The target is the polysaccharide biosynthesis protein CapD-like domain-containing protein.

Target sequence: MLNNRNILITGGTGSFGKKFTEFILKKYSPERIIIFSRDEYKQSEMAKVFSPSEYPVRYFLGDIRDKDRLYRAFEGIDYVVHAAALKQVPALEYNL

Starting binder sequence: MEYKITKEGNTARIERPDDIIVIIKLSKTEAGQEVFFISAIEDFDADDELFEAVVEAMESLKLN

This is the structural model for those sequences.
Amino acid sequence: MLNNRNILITGGTGSFGKKFTEFILKKYSPERIIIFSRDEYKQSEMAKVFSPSEYPVRYFLGDIRDKDRLYRAFEGIDYVVHAAALKQVPALEYNL
Amino acid sequence: MEYKITKEGNTARIERPDDIIVIIKLSKTEAGQEVFFISAIEDFDADDELFEAVVEAMESLKLN
Repeated sequence: MLNNRNILITGGTGSFGKKFTEFILKKYSPERIIIFSRDEYKQSEMAKVFSPSEYPVRYFLGDIRDKDRLYRAFEGIDYVVHAAALKQVPALEYNL
Repeated sequence: MEYKITKEGNTARIERPDDIIVIIKLSKTEAGQEVFFISAIEDFDADDELFEAVVEAMESLKLN
């Protein structure tokens, strides 16, 4: 399903999103993966590993609450993956 | 590790023997693009077998 497809991943600089991107690139031949997220620093760090010059990965800085930004990111997209994989489960919200 | 996939409507769950570790829900944008909401319920070190199960679940949801 992912071969020759344009895939947008929201929250894609998180641990789950990065590993999923790596998996897709390893196992499939996507047309493009767009990493849509707000954190410029995390995008720059990810781009050192999955460079747009070497991989069909592009980085789009934006907030999903900004409809104009989001619609521009959706141009030509087949699938949107909204990844909320970075759950912090501190064991101790009830220390007392 | 082997994962079990269960599906109900537009929701799929990926399970270990003792817990559910990924939930995937299929929806659509106003423009008709398919949206997969993927949440991991706990801090989990994902492997290739998990991601194979995720893609399989996504394929299954599209066939509904």

All structures and changes in binding described here are computed predictions, and none has been tested by experiment.

What does A40K+E52D do to the starting binder?

Result: Predicted affinity holds steady, so the starting binder remains the parent sequence. Binder K40 reaches target F16, and D52 keeps the contact with target F23 while adding a salt bridge to K27. Hydrogen bonds to target Y71 and A84 are lost, perhaps offsetting these gains.

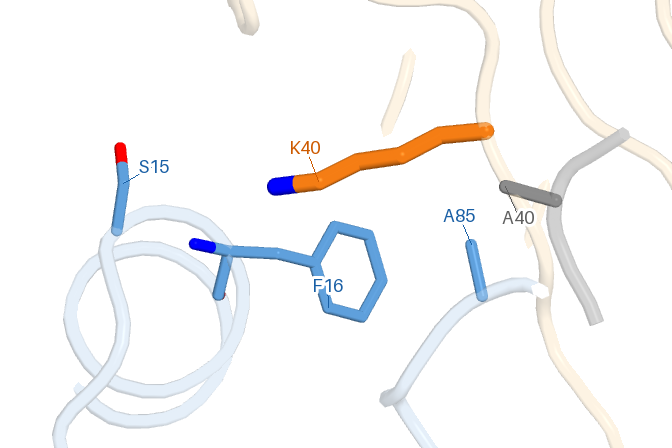
A40K near target S15, F16 and A85, with the old side chain gray, the new one orange and target residues blue. These views use one predicted model apiece and draw its polar contacts as dashes; only those that persist from model to model count as bonds in the text.

How does E30D+D48W compare with the parent sequence?

Result: Predicted affinity is about the same. The shorter binder D30 still hydrogen-bonds to target Y71. In the binder's helix, W48 lies against target F23, K26 and K27 but gives up a salt bridge to K26, plausibly an even trade.

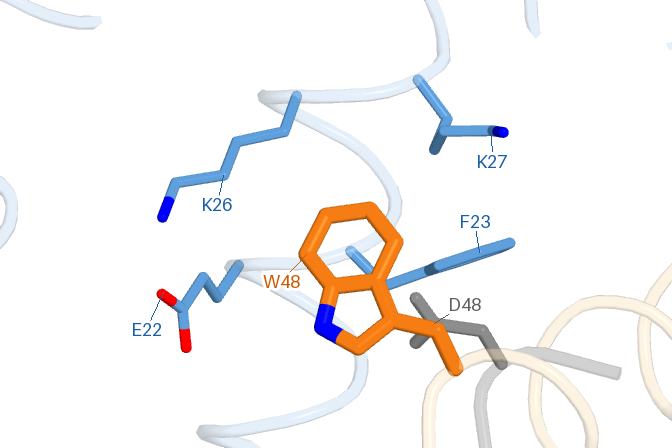
D48W beside target E22, F23, K26 and K27.

What follows from F36H+F51E?

Result: Predicted affinity falls. On the binder strand that pairs with the target, H36 keeps its backbone hydrogen bonds but loses the packing against target M1 and Y79. Binder E51 loses target F16 and brings a charge among aromatic rings. Either loss of nonpolar contact could be responsible.

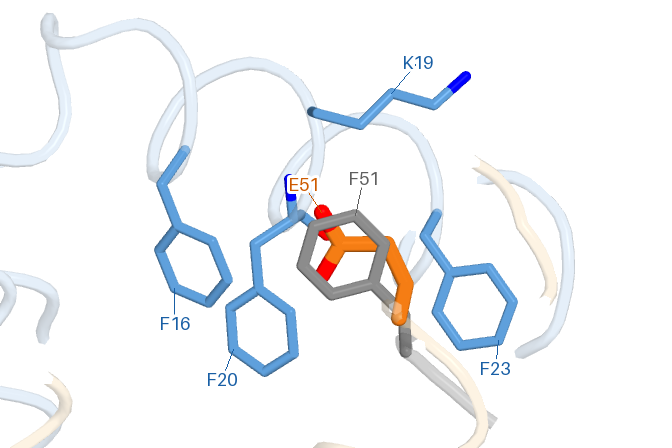
F51E among target F16, K19, F20 and F23.

What happens with two tryptophans, A40W+E42W?

Result: There is no clear change in predicted affinity. Binder W40 contacts target F16 and forms backbone hydrogen bonds with A84 and L86, while loop residue W42 meets target A85. The added contacts bring no evident benefit, and neither substitution is kept.

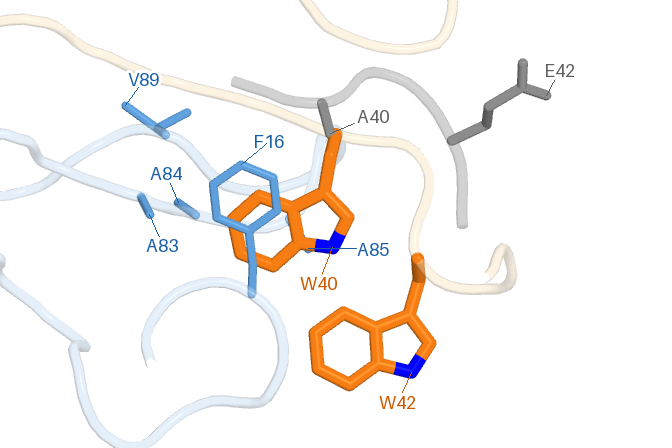
A40W+E42W with target F16, A83, A84, A85 and V89.

How does the helix respond to V55Q+E59K?

Result: Predicted affinity stays level. Binder Q55 exchanges nonpolar contacts with target M1 and F20 for a hydrogen bond to Y28, and binder K59 only grazes target M1. The new polar bond may compensate for some lost packing.

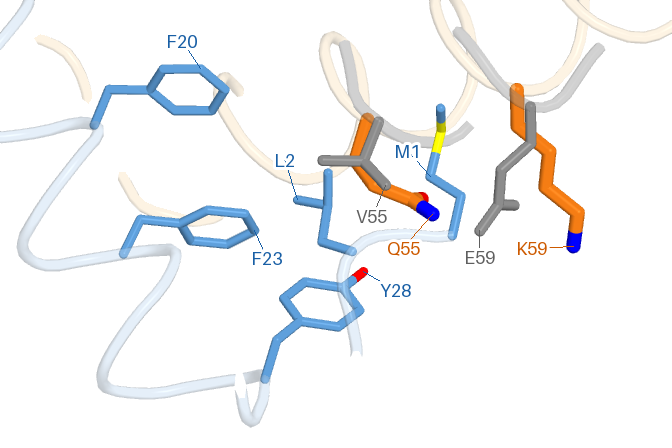
V55Q+E59K near target M1, L2, F20, F23 and Y28.

What is the effect of Q33H+F36V+I38F+E52M?

Result: This variant's predicted affinity falls. Binder F38 gains target F20, but H33 loses the hydrogen bond to target F74. The small binder V36 loses target M1 and Y79, along with a backbone bond to H82. Weaker strand pairing is a plausible cause, though no substitution is isolated.

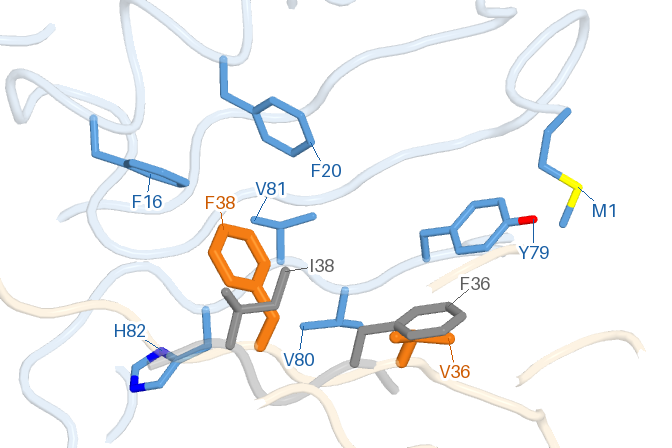
I38F+F36V with target M1, F16, F20, Y79, V81 and H82.

Does D43N+E52K alter predicted binding?

Result: Predicted affinity hardly moves. Binder loop position 43 has no lasting target contact before or after, and K52 largely withdraws from target F23. Neither original acidic group appears essential in this parent sequence.

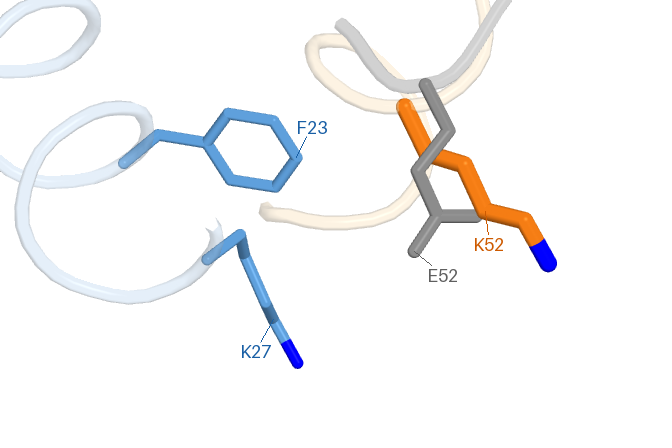
E52K beside target F23 and K27.

Where does V35L+S39I+E42D+F51W leave the binder?

Result: Its predicted affinity is essentially unchanged. Binder L35 adds target L96, and I39 reaches target L86 and V89. Binder W51 touches the same target residues as phenylalanine, F16, K19, F20 and F23, suggesting that this patch tolerates a larger ring.

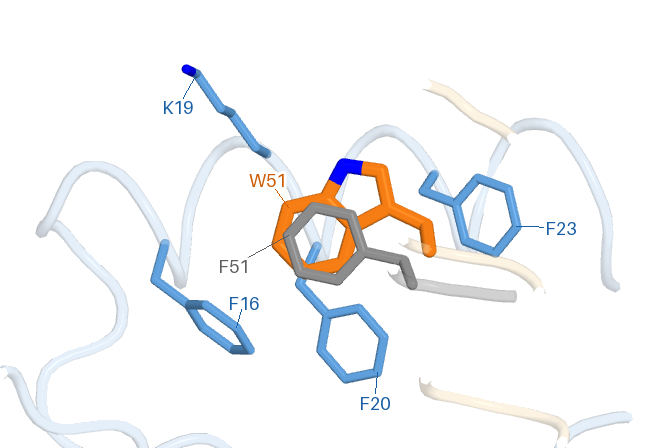
F51W among target F16, K19, F20 and F23.

What comes of V35T+E59K?

Result: Predicted affinity is comparable to that of the parent sequence. Binder T35, similar to valine in shape, stays against target V80 and adds H82. Binder K59 contacts target M1 as glutamate does, so that contact seems not to require a particular charge.

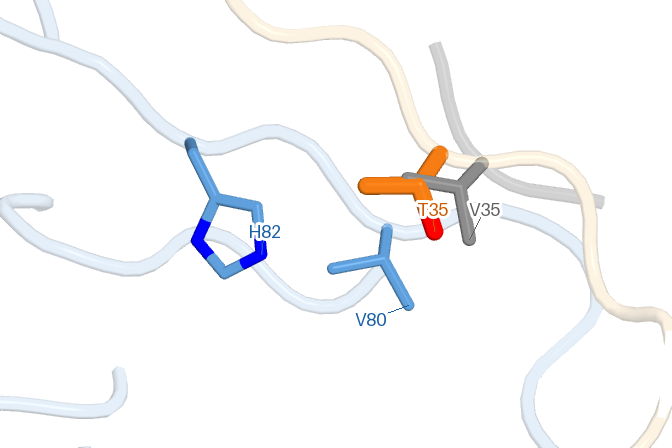
V35T next to target V80 and H82.

How does F37N+M58V fare?

Result: Little changes in predicted affinity. Binder N37 only brushes target H82, where phenylalanine rests firmly, while V58 preserves the contact with target M1. The ring at binder position 37 appears dispensable here.

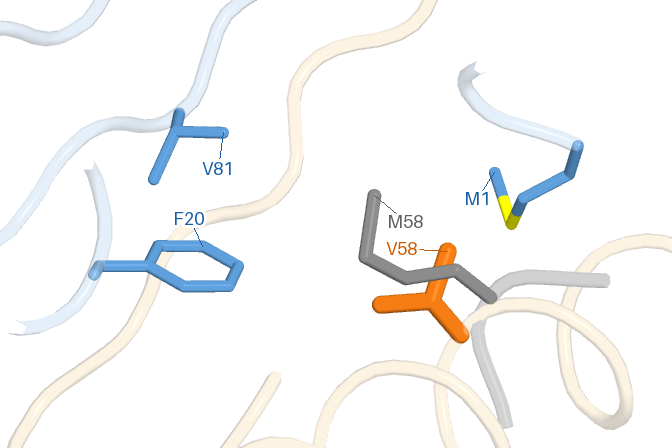
M58V near target M1, F20 and V81.

What does E30S+Q33M+F36M+V55R do?

Result: Predicted affinity falls. Binder M36 loses target M1, Y79 and the backbone bond to H82, and the charged binder R55 loses target M1 and F20. The backbone bond from binder E34 to target V80 also disappears, suggesting a loosened strand. The parent sequence is still the starting binder.

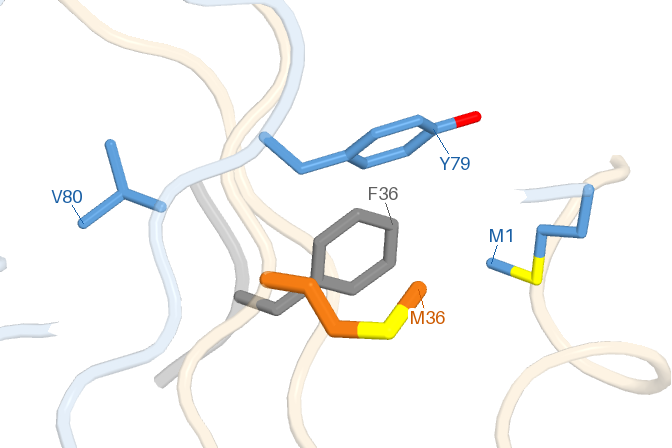
F36M beside target M1, Y79 and V80.

What is the outcome of E34D+A40V?

Result: Predicted affinity rises, and this variant becomes the parent sequence. Binder D34 keeps its backbone bond to target V80 and adds contact with Y79. Binder V40 meets target F16 and extends the backbone pairing to A84 and L86. Both ends of the strand may be better secured. However, the W40 variant makes those same bonds without a gain, so valine's compact, strand-favoring shape or D34 may be the difference.

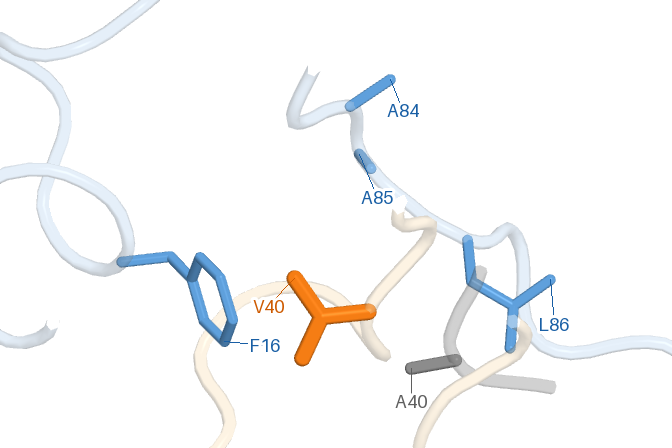
A40V with target F16, A84, A85 and L86.

How does T29N+E30R affect this parent sequence?

Result: Predicted affinity rises, and both substitutions are carried forward. Binder N29 loosens threonine's contact with target F74, while loop residue R30, like the glutamate it replaces, only skims target Y71. These contacts do not explain the improvement.

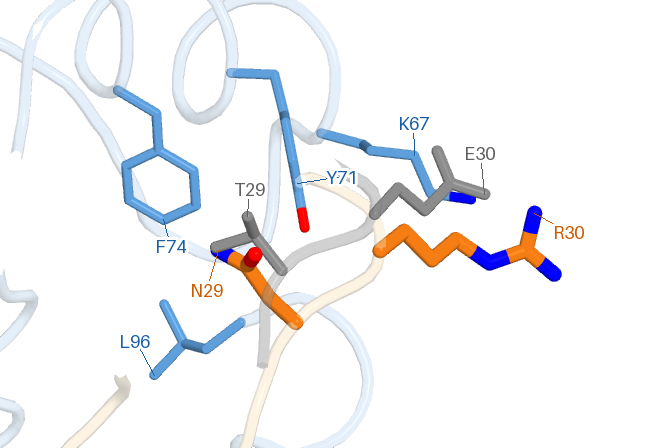
T29N+E30R near target K67, Y71, F74 and L96.

What happens with I20V+A31K+V35T+F51L?

Result: A rise in predicted affinity makes this variant the parent sequence. Binder K31 lies against target Y71, which alanine scarcely reaches, and the backbone of binder R30 gains a hydrogen bond to that tyrosine. Binder L51 retains phenylalanine's partners, T35 stays on target V80, and V20 remains peripheral. A better seated loop may help, but the substitutions cannot be credited separately.

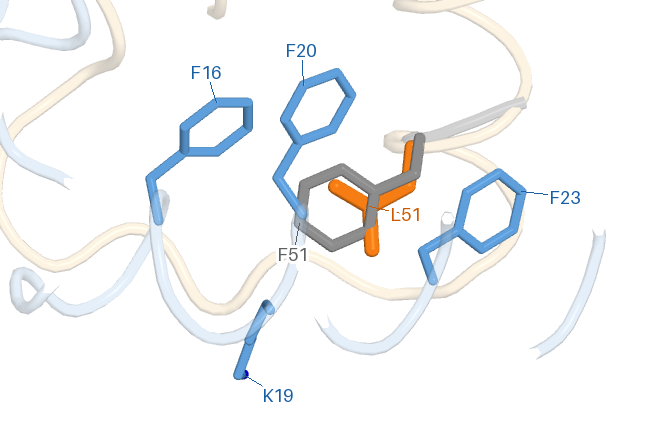
F51L among target F16, K19, F20 and F23.

How does Q33Y+F36Y+E52D+K62M compare?

Result: Predicted affinity falls, and the variant is set aside. Binder Y36, D52 and M62 keep their predecessors' partners. Binder Y33 replaces glutamine's hydrogen bonds to the backbone of target F74 and I77 with packing, and the neighboring loop loses target Y71. Those losses may outweigh the new contacts.

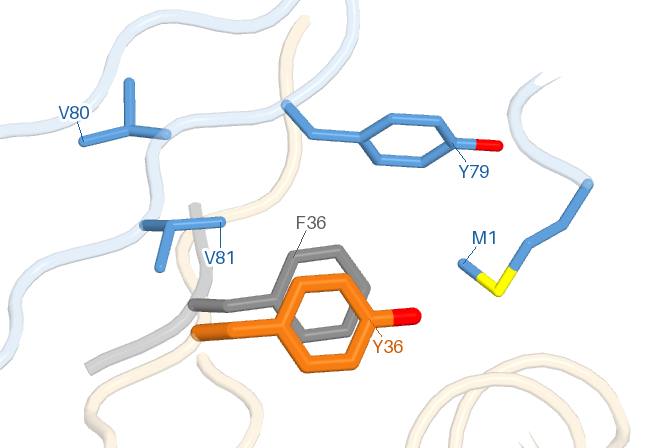
F36Y beside target M1, Y79, V80 and V81.

What follows from E52D+E59K?

Result: Predicted affinity falls sharply. Binder D52 keeps target F23 and adds a salt bridge to K27, and binder K59 stays on target M1. Yet the binder shifts position, losing contacts with target Y71 and L86. Each substitution is tolerated in a variant of the starting binder, so the combination or the changed parent sequence may be at fault. The local contacts do not explain the shift.

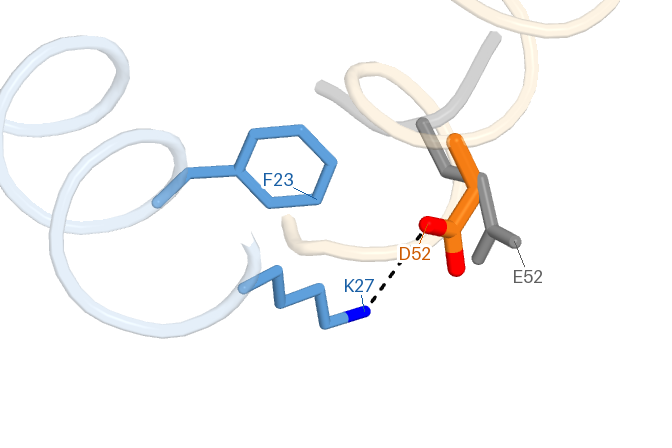
E52D beside target F23 and K27.

The best design carries I20V+T29N+E30R+A31K+E34D+V35T+A40V+F51L. Its predicted affinity is far above that of the starting binder, and its interface is modeled with confidence.

Final binder sequence: MEYKITKEGNTARIERPDDVIVIIKLSKNRKGQDTFFISVIEDFDADDELLEAVVEAMESLKLN

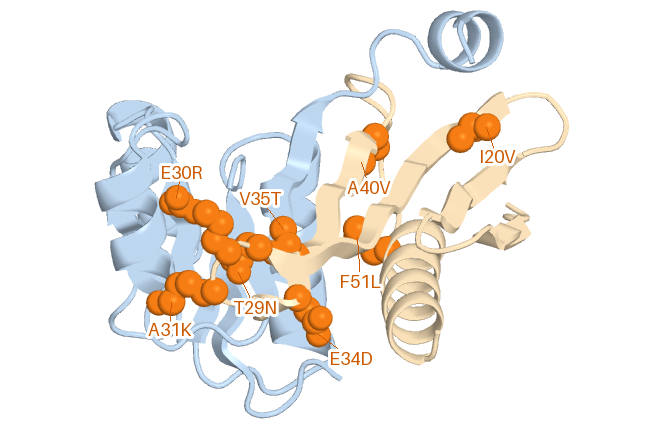
The final complex, with the target pale blue, the binder pale orange and side chains that differ from the start as orange spheres.

The predictions favor a binder strand, positions 34 to 40, whose backbone pairs with target V80, H82, A84 and L86. Along it, they favor F36 against target M1 and Y79, and branched nonpolar I38 and V40 against target F16, with V40 arriving together with D34. Just before this stretch, binder Q33 supplies hydrogen bonds to the target backbone, and long side chains at binder positions 30 and 31 rest on target Y71.

On the binder's helix, nonpolar L51, V54, V55 and M58 cover target M1, F16, F20 and F23, and position 51 accepts leucine or an aromatic ring. Changes to avoid are replacing binder F36 or Q33, placing a charge at 51 or 55, and adding E52D+E59K to the final design, although each warning comes from variants with several substitutions. Extra bulk and extra contacts do not reliably raise predicted affinity.